The surface covered by this nanobody is mostly helix: a patch of aromatic and aliphatic side chains, fringed with charges, next to a strand near the start of the chain. It belongs to a plasmid stabilization protein from unclassified Betaproteobacteria.

The target sequence is: MQIVYRRAAEGEFYEAAVRYEDRSLGLGRRFIAEVDASLQRALEHPAIYAELYRGIRGVSVRGFPYTVYFRAERDRLVVMAVFHDKRDPKVWQGRA

The starting nanobody is: QVQLQESGGGLVQAGGSLRLSCAKSGRTILIVIMGWFRQAPGKEREFVAAIDWNKGGTNYADSVKGRFTILRDKGMNTAYLQMNSLEPEDTAVYYCAATTNFLLSSRDYDFWGQGTQVTVSS

Here is the predicted structure of the unmutated complex.
């Protein structure tokens, strides 16, 4: 099963990683690793993550106040958003 | 699960040019920097060039400055190494590499291709 990023989600991910790295050397690299680890866990058992909105599910990023929103498809996991936990959920819901 | 596949290696005469390609696939992790390394028989692998995938900034080994150019095409998910004014000492296996490290001067890369042979004859 593959992981595929929507363009908006990839952009958010990159920008968040840059902000963390600017805050502290190596922190952006750690954020990237934790997002990847979170998605690998979701790949193994996507159905254990509750549907939040129109087929979109979320997985928390360990050690960071971020959630990765994804849709599980037949042969892939589509990343819809990489959002800070305090951000308005209507923004990623509009991408459904 | 980033996969890197090099192509474009071969035999070329001294003074000639060659362009290597490295396609990345798998997209399971955000890559920040792509680079090229090379290893001649009996020698340690050495850094050649690096490019920041998003910002486009580059860094080169002194031995290749002015002769080699690293490029990327984000739409094609491909990095390139344009090698001009090739010399016999450029003969090596060339490896594409990628990292999530943000430091362009880092030489510690996370993902590696299988390598492509470049042979420069007199």
């Amino acid at each position: 099963m593959q992981i595929v990023y929507r363009r908006a989600a990839e952009g958010e991910f990159y920008e968040a990683a840059v902000r963390y790295e600017d805050r502290s050397l190596g922190l952006g690299r750690r954020f990237i690793a934790e997002v990847d680890a979170s998605l690998q866990r979701a790949l193994e058992h996507p159905a254990i993550y509750a549907e939040l909105y129109r087929g979109i599910r979320g997985v928390s990023v360990r050690g960071f106040p971020y959630t990765v929103y994804f849709r599980a498809e037949r042969d892939r996991l589509v990343v819809m958003a990489v959002f800070h936990d305090k951000r308005d959920p209507k923004v990623w819901q509009g991408r459904a | 699960q980033v996969q890197l596949q090099e192509s474009g290696g071969g035999l070329v005469q001294a003074g000639g040019s060659l362009r290597l390609s490295c396609a990345k696939s798998g997209r399971t992790i955000l890559i920040v920097i792509m680079g090229w390394f090379r290893q001649a028989p009996g020698k340690e692998r050495e850094f050649v060039a690096a490019i920041d995938w998003n910002k486009g900034g580059t860094n080169y080994a002194d031995s290749v400055k002015g002769r080699f150019t690293i490029l990327r095409d984000k739409g094609m998910n491909t990095a390139y190494l344009q090698m001009n004014s090739l010399e016999p000492e450029d003969t090596a296996v060339y490896y594409c590499a990628a990292t999530t490290n943000f430091l362009l001067s880092s030489r510690d890369y996370d993902f590696w291709g299988q390598g492509t042979q470049v042979t420069v004859s007199s």

Residues are numbered sequentially along each chain, not by an antibody scheme. All structures and outcomes here are computed predictions, and none has been measured in an experiment. Each step makes one substitution in the template, meaning the best design so far.

How does T to N at position 28 compare with the starting template? It is predicted to bind better. In the binder's CDR1, T28 only grazes the target's I3, Y5, D36 and Q40. N28 hydrogen bonds to the backbone of I3 and rests against Y5, so its amide seems to give the loop a foothold on the strand. N28 joins the template.

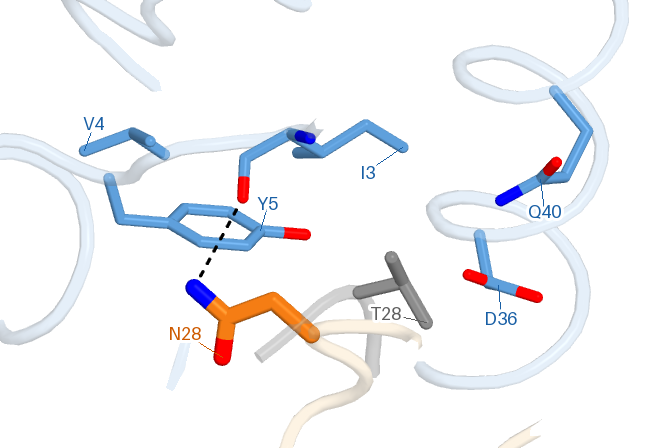
T to N at position 28 near the target's I3, V4, Y5, D36 and Q40, with the old side chain gray, the new one orange and target residues blue. Throughout, dashed lines are the polar contacts of just the one model drawn; the text follows the consensus of the predictions, so the two can differ.

If we change F to V at position 102, should we expect an improvement? No, expect a steep decline. This CDR3 ring lies across the target's A17, V18, E21, G28 and I32, whereas valine reaches only A17 and E21. The binder's T100 also loses its hydrogen bond to target R29. Elsewhere, binder D52 and K55 pick up Y14 and binder K74 pairs with E10, but these gains apparently cannot replace the ring.

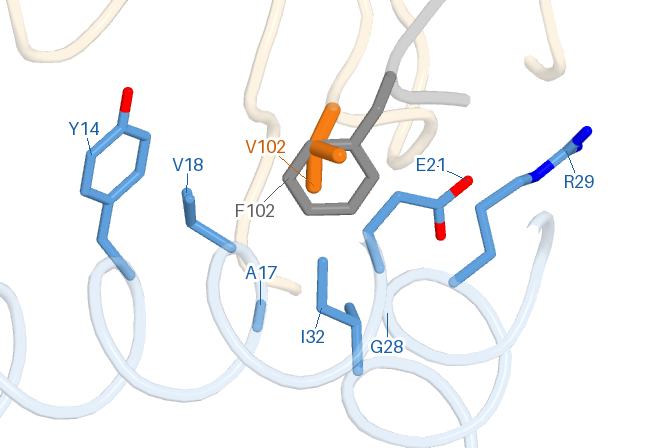
F to V at position 102, with the target's Y14, A17, V18, E21, G28, R29 and I32.

Is the binder worse after N to T at position 54? Yes, it is predicted to bind less well. Both residues sit in CDR2 against the target's Y14, so the contacts do not explain the drop.

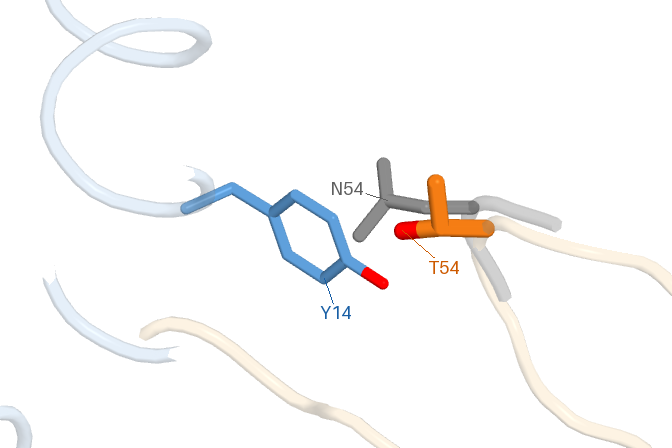
N to T at position 54, beside the target's Y14.

Is binding diminished by L to F at position 30? Yes, in the prediction it is. L30, in CDR1, nestles among the target's F13, Y14 and I32. Phenylalanine keeps those partners and adds E10, while binder K55 meets Y14, but binder N28 comes off Y5. The bigger side chain may nudge the loop out of place.

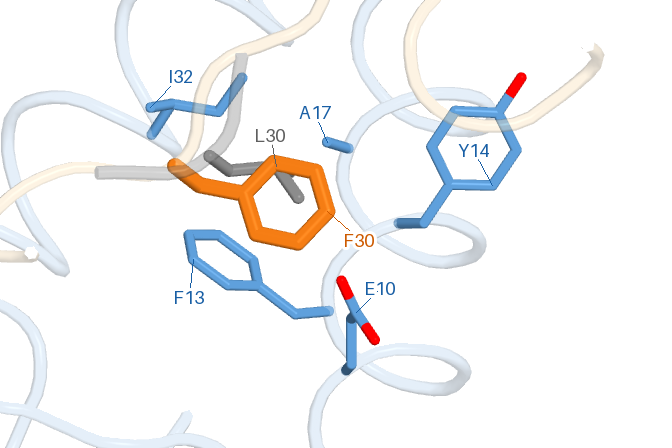
L to F at position 30, among the target's E10, F13, Y14, A17 and I32.

Is L to A at position 30 worth making? Probably not, as predicted binding falls sharply. The variant cannot be placed on the target with confidence, so its contacts are unknown. A methyl group is presumably too small to fill leucine's space between F13, Y14 and I32.

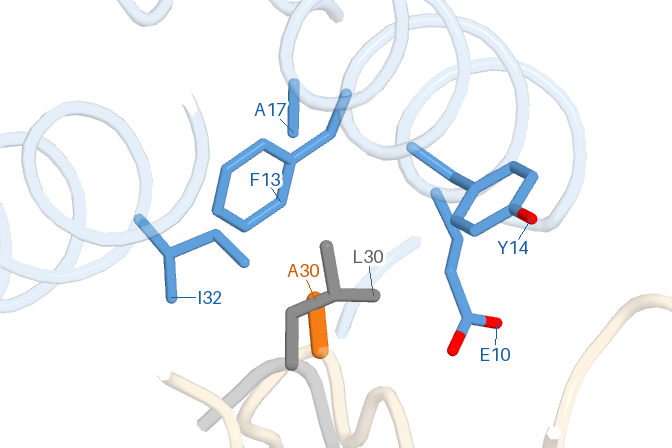
L to A at position 30, laid onto the template's pose, with the target's E10, F13, Y14, A17 and I32.

How would R to M at position 27 change the interaction? It is expected to weaken it. R27, in CDR1, forms a salt bridge with the target's D36 and leans on Q40. Methionine is long but uncharged and merely brushes I3 and Y5, which suggests that the charge matters here.

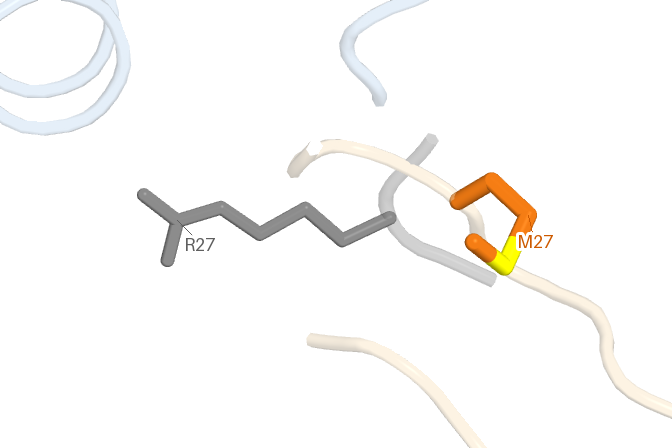
R to M at position 27, with the old binder laid onto the new pose and no target residue close enough to draw.

How does N to D at position 28 measure up to the template? It is predicted to fall far short. Aspartate still touches the target's Y5, but the hydrogen bond to the I3 backbone goes, as does the one from binder T100 to R29. Asparagine can donate a hydrogen bond and charged aspartate cannot, a likely reason why such similar shapes fare so differently.

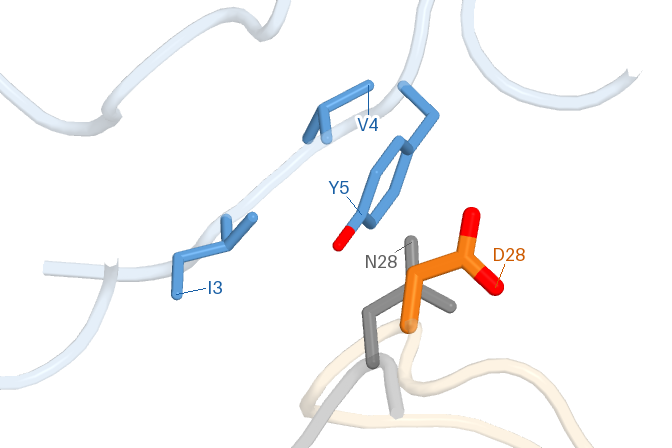
N to D at position 28, beside the target's I3, V4 and Y5.

Should we expect I to F at position 29 to help? No, a decline is predicted. Either side chain in this CDR1 position touches the target's I32 and D36. The ring finds no new partner, and the contacts give no clear reason for the loss.

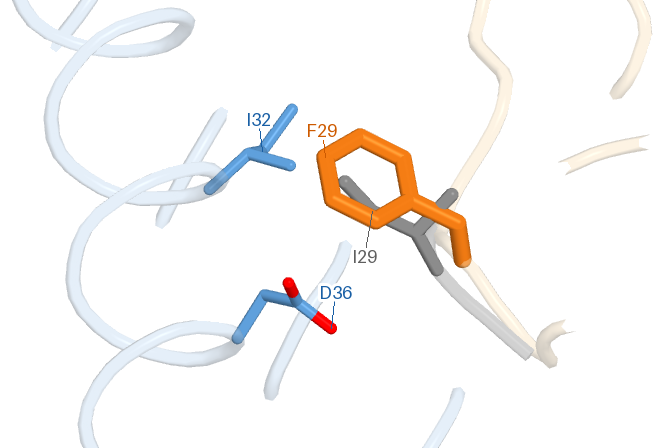
I to F at position 29, against the target's I32 and D36.

Does D to Y at position 110 make a worse binder? Yes, a much worse one in the model. D110, in CDR3, forms a salt bridge with the target's R29, and the tyrosine variant has no reliable predicted pose. Trading that negative charge for a bulky neutral ring plausibly removes an anchor.

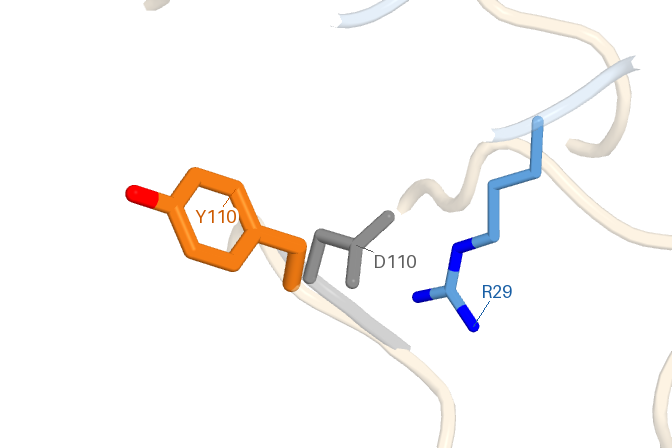
D to Y at position 110, laid onto the template's pose, near the target's R29.

Does N to V at position 54 diminish binding? Yes, computed binding is weaker. Valine touches the target's Y14 just as asparagine does, so the contacts again leave the result unexplained. Valine and threonine both branch close to the backbone, which may not suit this part of the loop.

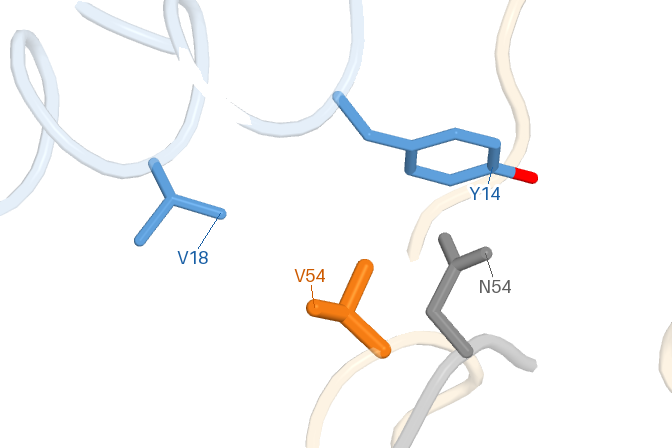
N to V at position 54, near the target's Y14 and V18.

What about L to W at position 30? It looks like a poor trade, with a large predicted loss. Like phenylalanine, tryptophan adds the target's E10 to F13, Y14 and I32, while binder N28 loses Y5. With alanine and both rings faring worse, this site seems to want something of leucine's size.

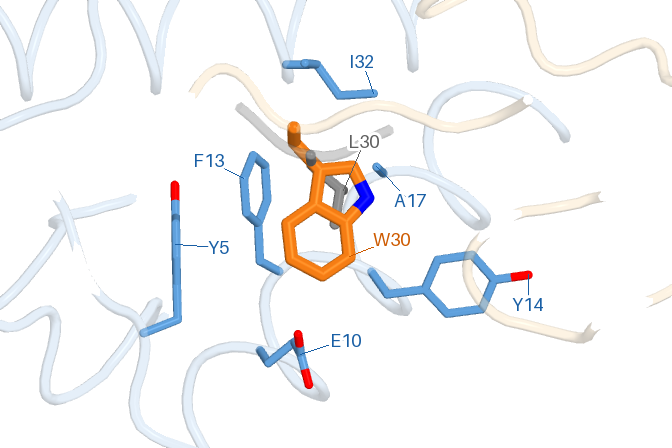
L to W at position 30, among the target's Y5, E10, F13, Y14, A17 and I32.

What would T to P at position 100 do to the interaction? It is expected to weaken it greatly. T100, in CDR3, hydrogen bonds to the target's R29 and touches I32. Proline touches both without that bond, although binder N101 now makes one to R29. So modest a change in contacts hardly explains the fall; proline's rigid backbone may strain the loop.

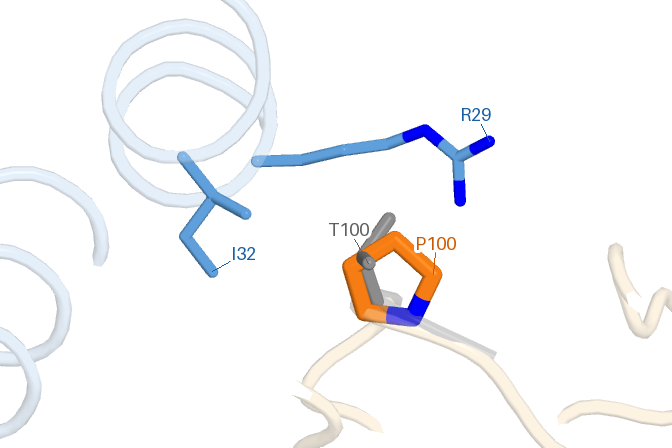
T to P at position 100, beside the target's R29 and I32.

How does T to I at position 100 fare against the template? It is predicted to outperform it. Isoleucine also gives up the hydrogen bond and lies against the target's R29 and I32, with binder N101 bonding to R29 instead. In CDR1, N28 settles against target I3 and R27 leaves Q40. Threonine's hydroxyl thus looks dispensable, and isoleucine likely offers a better nonpolar fit without proline's constraint. I100 is carried forward.

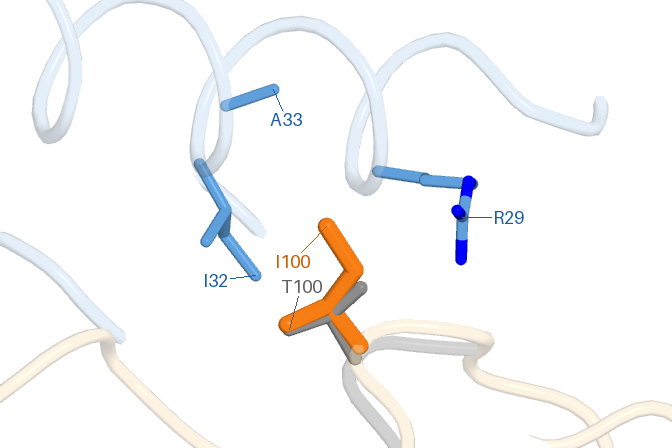
T to I at position 100, beside the target's R29, I32 and A33.

With I100 in place, should we expect D to Y at position 110 to improve the binder? No, expect another large decline. Once more the variant has no trustworthy pose, suggesting that the new template still depends on the salt bridge from D110 to the target's R29.

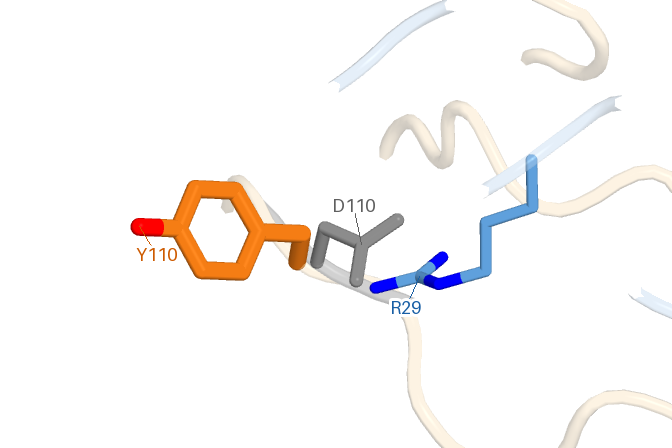
D to Y at position 110 in the I100 template, laid onto that template's pose, near the target's R29.

Is the binder worse after N to Y at position 54? No, it is predicted to bind better. Asparagine touches only the target's Y14. Tyrosine keeps that contact and extends to E10, lying against it and forming a hydrogen bond. A long ring with a polar tip seems well matched to an aromatic residue with an acid beside it. Y54 enters the template.

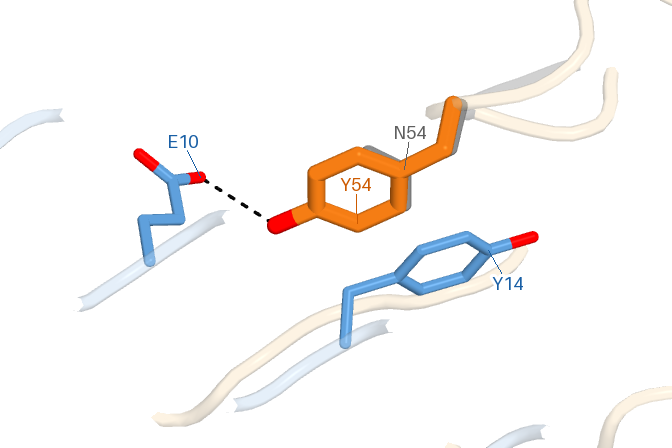
N to Y at position 54, with the target's E10 and Y14.

Is binding diminished by Y to L at position 54? Yes, according to the model. Leucine stays on the target's Y14 but loses E10 entirely, although binder R27 regains Q40. This supports the idea that tyrosine's advantage lies in reaching E10, which none of the other residues tried here does.

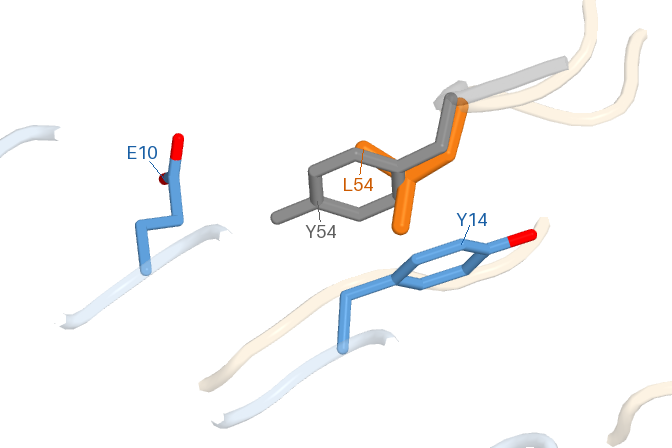
Y to L at position 54, with the target's E10 and Y14.

Is N to V at position 101 worthwhile? Probably not, since a large drop in binding is predicted. In the template, this CDR3 asparagine both touches and hydrogen bonds to the target's R29. Valine keeps only the touch. With isoleucine at position 100, neither of these neighbors now has a polar side chain for the arginine, which may explain the cost.

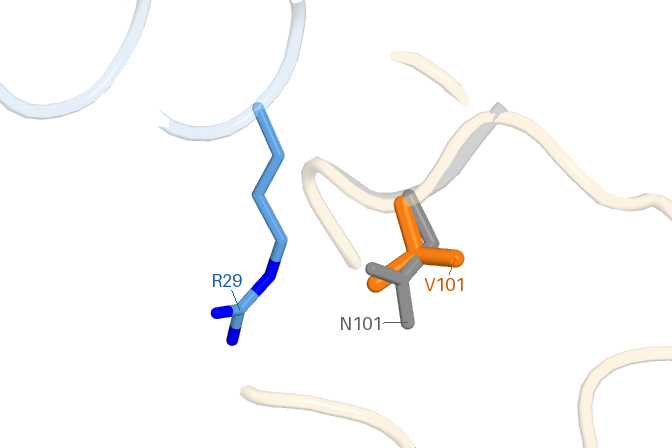
N to V at position 101, beside the target's R29.

How would N to R at position 101 alter the interaction? It is predicted to weaken it severely. The binder shifts its pose, and the new arginine leaves the target's R29 for Y5, E10 and F13, forming a salt bridge with E10. Binder N28 also loses Y5. Repulsion between the arginines could drive the move, and the new salt bridge apparently does not make up for it.

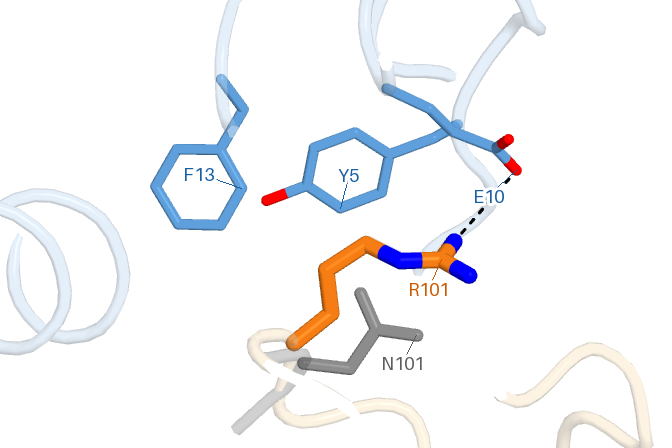
N to R at position 101, with the old binder laid onto the new pose and the target's Y5, E10 and F13 drawn.

The best design overall combines T to N at position 28, N to Y at position 54 and T to I at position 100. It is predicted to bind far better than the starting nanobody, with a confidently modelled interface.

Its sequence is: QVQLQESGGGLVQAGGSLRLSCAKSGRNILIVIMGWFRQAPGKEREFVAAIDWYKGGTNYADSVKGRFTILRDKGMNTAYLQMNSLEPEDTAVYYCAATINFLLSSRDYDFWGQGTQVTVSS

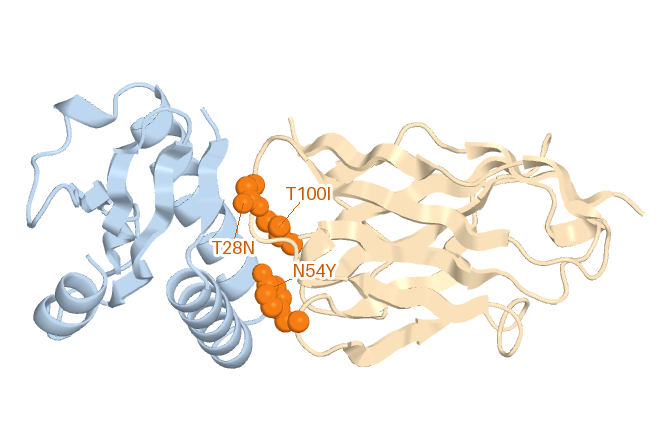
The final complex, with the target pale blue, the binder pale orange and the side chains that differ from the start as orange spheres.

So what does this target want from a binder? On the nonpolar part of its helices, the predictions favor side chains of well-matched size: a large ring at binder position 102 spanning A17, V18, E21, G28 and I32, leucine at 30 among F13, Y14 and I32, and isoleucines at 29 and 100 against I32.

Around that patch, they favor specific polar partners. The target's R29 is best served by an acid at binder position 110 and an amide at 101, and its D36 by arginine at 27. Asparagine at 28 holds the strand at I3 and Y5, while tyrosine at 54 spans Y14 and E10.

The predictions argue against shrinking positions 30 or 102, putting rings at 29 or 30, and removing the charges at 27 or 110. They also disfavor aspartate at 28, proline at 100, valine or arginine at 101, and side chains at 54 that stop short of E10. Extra contacts alone are a poor guide, since several variants gain them and still lose predicted binding.